The binder covers a patch of an NlpC/P60 domain-containing protein from Actinomycetota where a short helix, a strand and several loops meet. Two tyrosines, a leucine and an isoleucine give this surface a hydrophobic centre, and glutamates and arginines line its rim.

Target sequence: MQQPEVVPPGQRAAHIALRAVGVPYRWGGESPESGFDCSGLVRWAYGRIGIDLPHSSYALYGEGRRVAESRLESGDVLFFEGLGHVGLYLGRGRMVHAPQSGRSVEVVHLGIGSLGYGGQLIGARRFAPT

Starting binder sequence: MTELERYEALRDDLDEQFGDTLRRMKANGVDLAKFPGGVPPSMAENAATARRLQRELEAVQRKIVELRRAA

Computed backbone of the complex, before any changes:
Amino acid sequence: MQQPEVVPPGQRAAHIALRAVGVPYRWGGESPESGFDCSGLVRWAYGRIGIDLPHSSYALYGEGRRVAESRLESGDVLFFEGLGHVGLYLGRGRMVHAPQSGRSVEVVHLGIGSLGYGGQLIGARRFAPT
Amino acid sequence: MTELERYEALRDDLDEQFGDTLRRMKANGVDLAKFPGGVPPSMAENAATARRLQRELEAVQRKIVELRRAA
């Protein structure tokens, strides 16, 4: 008998966000058709699994459950640049994000220490039910 | 405890305080999606605290990055 395939909701959201790799950045965007900004990608990915999130970094930060850097899990929302940027953690030091105008949704390595994109991680929030 | 470890602990404390401040503002009717706009006068002190914590958190994280590069 095959057990139900139970994938944690955060991991499902992260996998959905990966499907958006290559979609152009668009300020104010929240769909593959219109393009994404950073929080729009987060909102879209979680919306696909039935979790309605705000299209705002401040709201995401204030509404989510705080996660210590040492306890990050796939699907956690990472905050950068004084809440000016967000992405979705993929595990193993990587995230998927909509970076900026002129680029597209991409996977980046956060780097160990200060290297790579994640040099100014402010904090992380979790929205998936435990 | 190393200097890096002390700054990482401070970052974690500020992260918690900043999030708690925003959450309290939402509980008192502030629409965080409009923040820093849309703050009623009754919550002005909380909003100022949130912005101070945000600046402090950014400064601490810059220090952490500097310390990690030096290691």

The 71-residue minibinder meets the target with two helices and the loop between them. All structures and effects described here are model predictions, and none has been tested by experiment. Each mutant is made from, and compared with, the best design so far, called the working design.

The first mutant is D15T/E16W, in the binder's first helix. D15 hydrogen-bonds to target Y61 and R125 and forms salt bridges with R66 and R125, while E16 rests against target R66. Compared with the working design, the pair produces far looser predicted binding. The model cannot place the mutant reliably. Loss of the aspartate's charge between two arginines is a likely cause, though the bulky tryptophan may contribute.

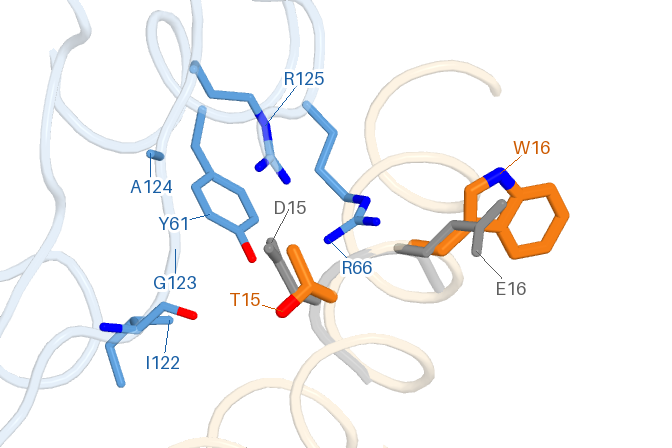
D15T/E16W, overlaid on the earlier pose near target Y61, R66 and R125, with old side chains gray, new ones orange and target residues blue. Only one of the repeated predictions is pictured each time, with dashes for its possible hydrogen bonds; the text counts only contacts that most of the models share.

L57F/R69K alters the second helix, where L57 packs against target I122 and R69 has no steady partner. The prediction is a large regression from the working design. No dependable pose emerges. Position 57 is the likelier culprit, since the other substitution is conservative and removes no steady contact, but this mutant cannot separate them.

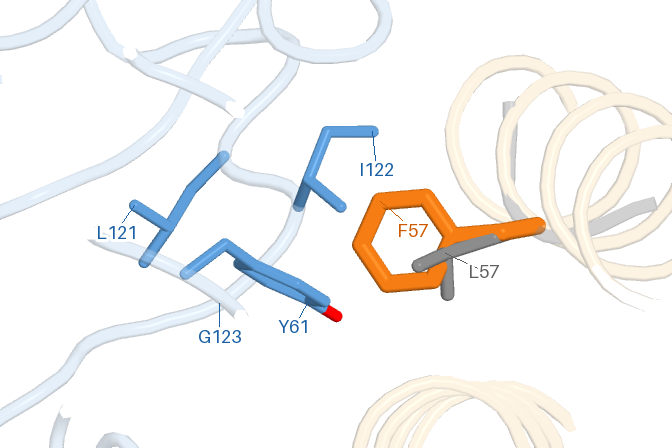
L57F, overlaid on the earlier pose beside target Y61, L121, I122 and G123.

Q54H replaces a binder glutamine that lies against target Y58 and hydrogen-bonds both to it and to the backbone of G82. Taken on its own, Q54H appears to disfavor binding in the model. The histidine touches target G82 and L83 but makes neither hydrogen bond. Nearby, target E81 gains a salt bridge with binder R62 but also sits close to the like-charged binder E58. The rigid ring probably cannot link two partners as the flexible amide does.

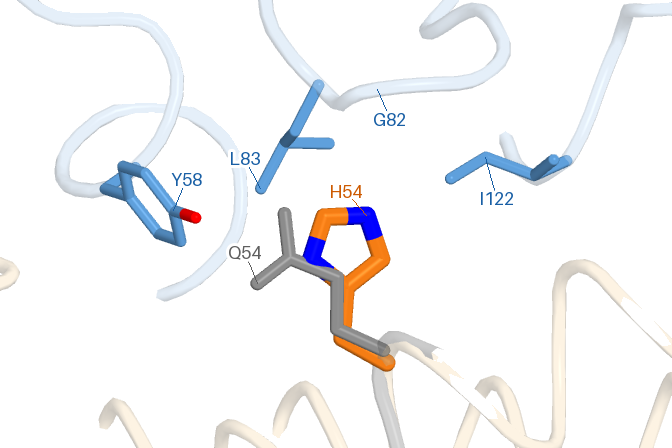
Q54H with target Y58, G82, L83 and I122.

L57F now comes alone, enlarging the leucine that meets target I122. Relative to the working design, it gives much looser predicted binding. The binder again has no reliable placement, so phenylalanine is enough to do the damage without R69K. The space beside I122 may be too tight for an aromatic ring.

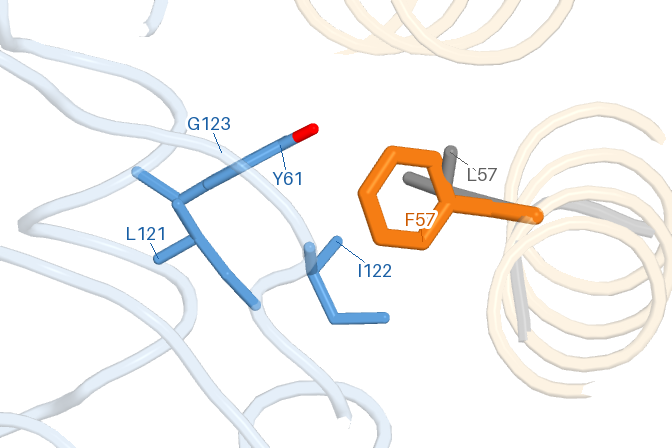
The single substitution L57F, superimposed on the earlier pose with target Y61, L121, I122 and G123.

L32R/L57A changes two binder leucines, one in the loop against target A59 and the other against target I122. The computed result is a steep regression from the working design. There is no trustworthy pose to inspect. Arginine puts a charge at a nonpolar contact and alanine probably leaves a gap, and either could be responsible.

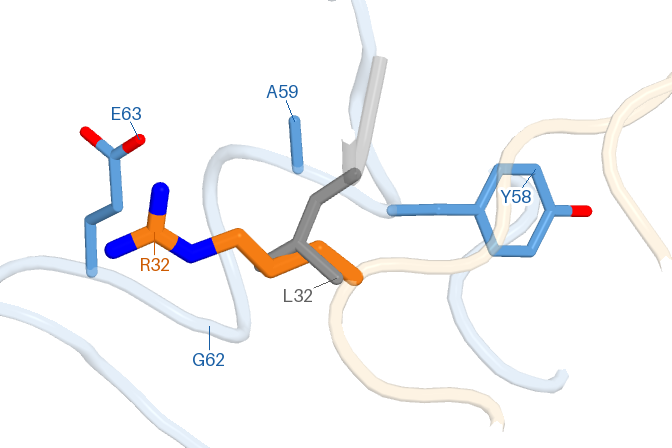
L32R with target Y58, A59, G62 and E63.

R68Q, near the end of the second helix, replaces an arginine that forms a salt bridge with target E69. By itself, it is predicted to disfavor binding. The glutamine finds no lasting contact and the other contacts stay as they are, which suggests that this peripheral charge pair contributes in its own right.

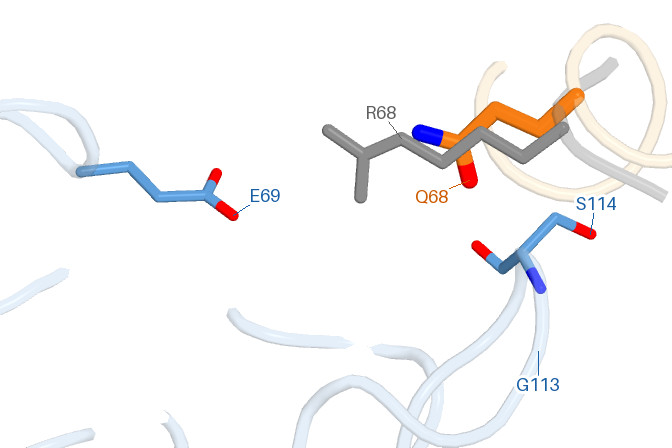
R68Q with target E69, G113 and S114.

In K26L/A33E, the original lysine lies against target E63 and pairs with its charge, while the loop alanine only grazes target S56 and A59. Set against the working design, the mutant produces far looser modelled binding. L26 still touches target E63, without the salt bridge, and E33 meets target S56. Binder L32 gains contact with target Y58, and binder L22 loses target G62. Removing a positive charge and adding a negative one near an acidic target residue plausibly hurts, but neither substitution is isolated.

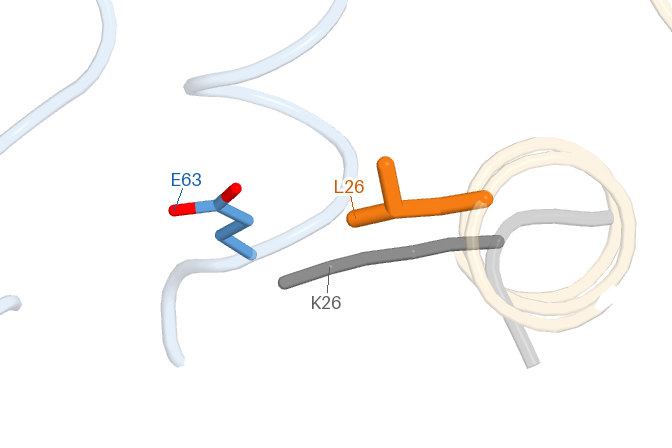
K26L beside target E63.

R11L/L57A replaces the binder's other salt-bridge partner for target E69, along with the leucine on target I122. The prediction is a major step back from the working design. The model settles on no clear pose. Both mutants carrying L57A end this way, which casts suspicion on the alanine, although losing R11 could also be costly.

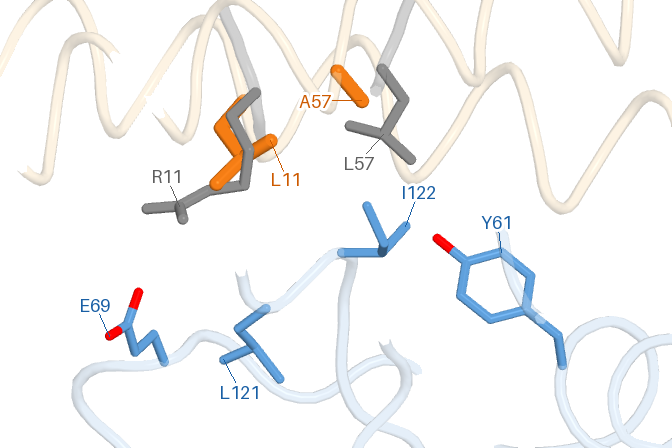
R11L/L57A with target Y61, E69, L121 and I122.

E16R/E58Q replaces a glutamate in each binder helix: E16 rests on target R66, and E58 on target G82. Taken together, the substitutions appear to favor binding in the model, and both are carried forward in the new working design. R16 and Q58 keep those same neighbours, so these contacts do not explain the gain. One possibility is that a neutral residue at 58 avoids repulsion from nearby target E81, but neither change can be credited separately.

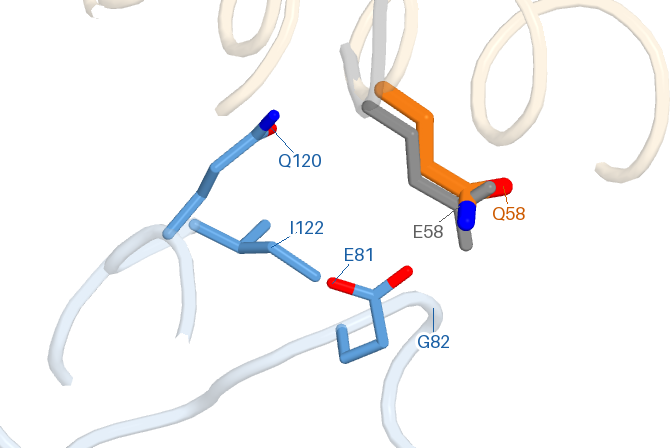
E58Q with target E81, G82, Q120 and I122.

Q61A shortens a second-helix glutamine that, in the working design, touches target Q120 and hydrogen-bonds to the backbone of L121. Compared with that design, it produces tighter predicted binding, and it is kept alongside E16R/E58Q. Alanine still touches target Q120, and three contacts appear: binder R11 with target I122, binder R62 with target Q120, and binder R68 with target I112. Binder D15 gives up its salt bridge to target R66 and its backbone hydrogen bond with R125. The small side chain probably lets the helix settle closer, repaying the lost polar bonds with broader packing.

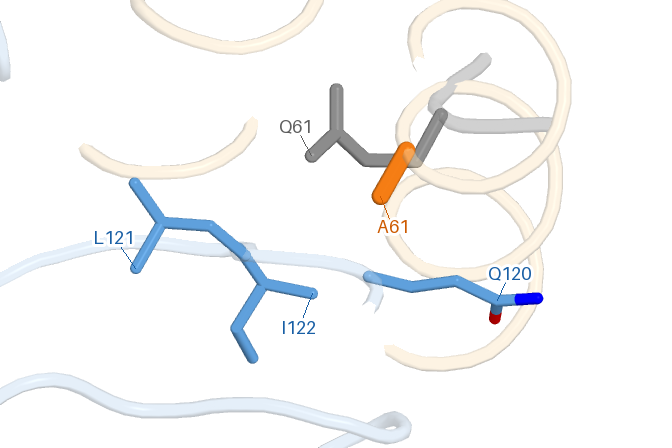
Q61A with target Q120, L121 and I122.

F35N exchanges the loop phenylalanine that leans on target Y58 for a small amide. The computed outcome is a large regression from the working design. The binder can no longer be docked with confidence. Contact between the two aromatic rings likely anchors the loop, and asparagine offers little nonpolar surface in its place.

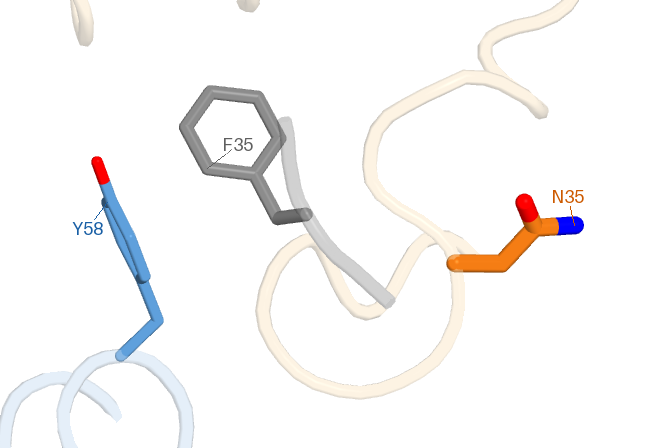
F35N, overlaid on the earlier pose next to target Y58.

L32Q puts a polar side chain in place of the loop leucine covering target A59. On its own, it appears to weaken predicted binding. Glutamine still reaches A59, but an amide is presumably a poorer match for a methyl group. Binder R16 also comes near the like charge of target R66, which may add to the cost.

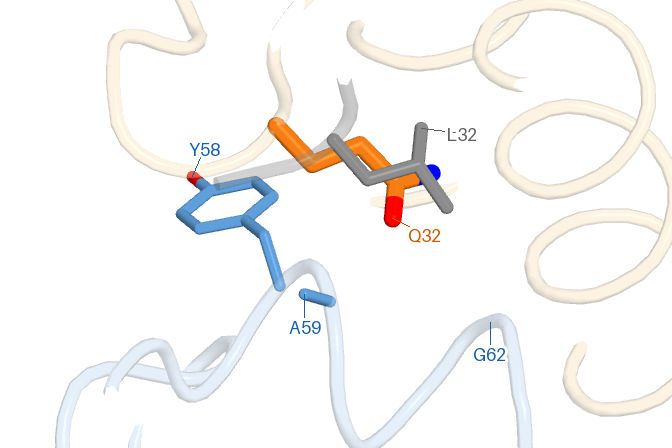
L32Q with target Y58, A59 and G62.

L57W returns to the leucine on target I122, this time with the largest aromatic side chain. Against the working design, it yields far looser computed binding. No convincing pose is found. This agrees with L57F and supports the inference that the site has limited room.

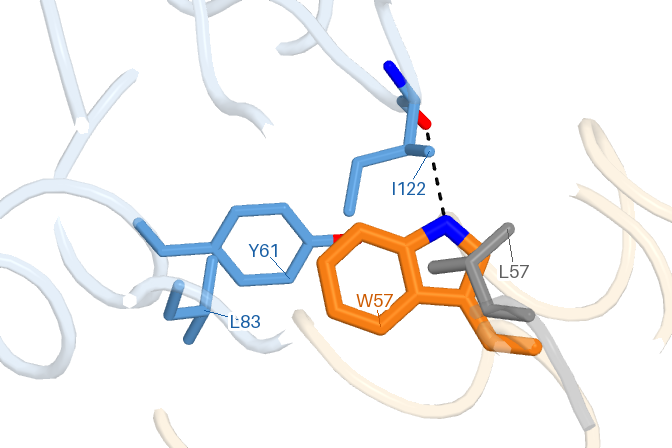
L57W with target Y61, L83 and I122.

L22I/K26P falls in the first helix, where L22 nestles against target Y61 and G62 and K26 touches target E63. The model reports a severe regression from the working design. The binder's position becomes uncertain. Proline likely disrupts the helix, and the beta-branched isoleucine may fit less well than leucine, but their shares are unknown.

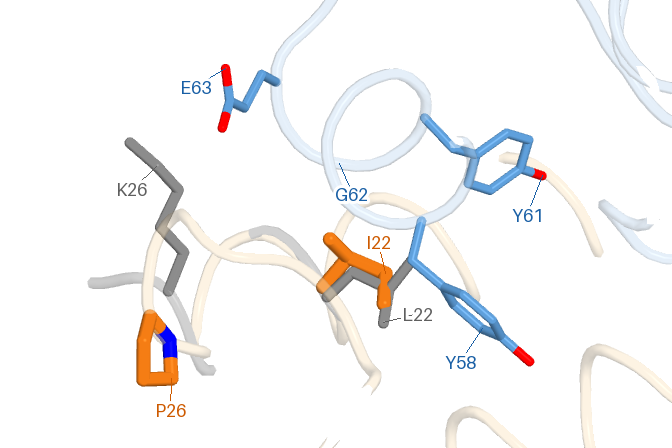
L22I/K26P, superimposed on the earlier pose with target Y58, Y61, G62 and E63.

L32V trims the loop leucine on target A59 while keeping it nonpolar. Taken alone, it appears roughly neutral for predicted binding, and the working design keeps leucine. Valine holds the A59 contact, although binder K26 loses touch with target E63 and binder P36 with target Y58. Read alongside L32Q, this suggests that hydrophobic character matters more here than exact size.

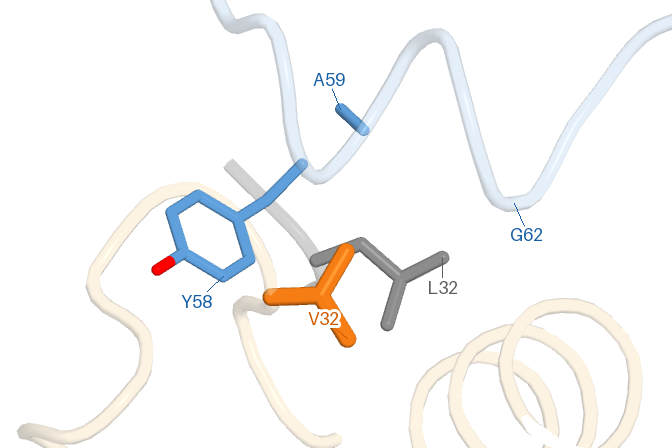
L32V with target Y58, A59 and G62.

A61N puts an amide back where the binder's alanine sits against target Q120. Compared with the working design, it produces much looser predicted binding. Asparagine touches Q120 and restores the hydrogen bond to the target L121 backbone, while binder R11 loses its contact with target I122. Glutamine and asparagine both make that bond and both fare worse than alanine, so a close fit seems to be worth more. Asparagine's low helix propensity may deepen the loss.

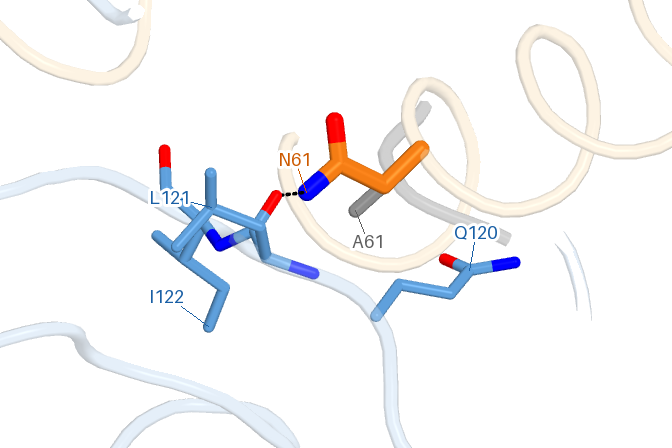
A61N with target Q120, L121 and I122.

The best design overall is E16R/E58Q/Q61A, which is predicted to bind far better than the starting design and has a confidently modelled interface.

Final binder sequence: MTELERYEALRDDLDRQFGDTLRRMKANGVDLAKFPGGVPPSMAENAATARRLQRELQAVARKIVELRRAA

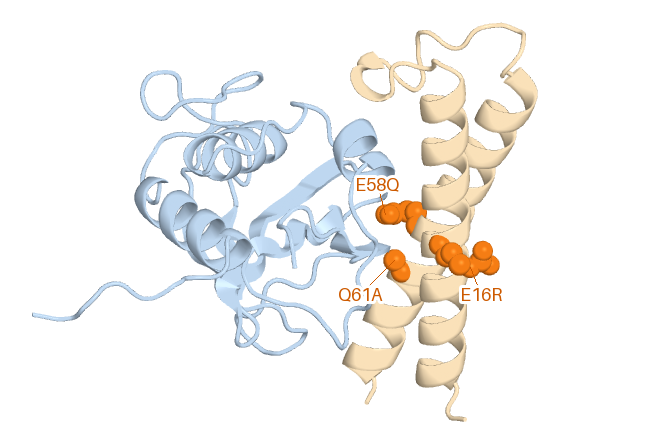
The whole final complex, with the target pale blue, the binder pale orange and the side chains of E16R/E58Q/Q61A as orange spheres.

Against this target, the predictions favor well-fitted nonpolar side chains over the centre of the patch. That means leucine at binder position 57 against target I122, phenylalanine at 35 against target Y58, and leucine or valine at 32 over target A59. Binder F18 and L22 cover target Y61, though neither is varied alone.

Around this core, the model prefers glutamine at 54, linking target Y58 and G82, and arginine at 68, paired with target E69. It also retains binder R11 beside target E69, D15 beside target Y61 and R125, and K26 beside target E63, although these are varied only in double mutants. Alanine suits binder position 61, where the second helix passes target Q120. R16 and Q58 are favored as a pair, and in the final model Q58 hydrogen-bonds to target G82 and Q120.

The predictions disfavor aromatic rings at binder position 57, polar side chains at 32 or 35, histidine at 54, loss of the charge at 68, and amides at 61, even though those add a hydrogen bond. Alanine at 57 and proline at 26 also look unfavorable, with less certainty because each appears only alongside another substitution.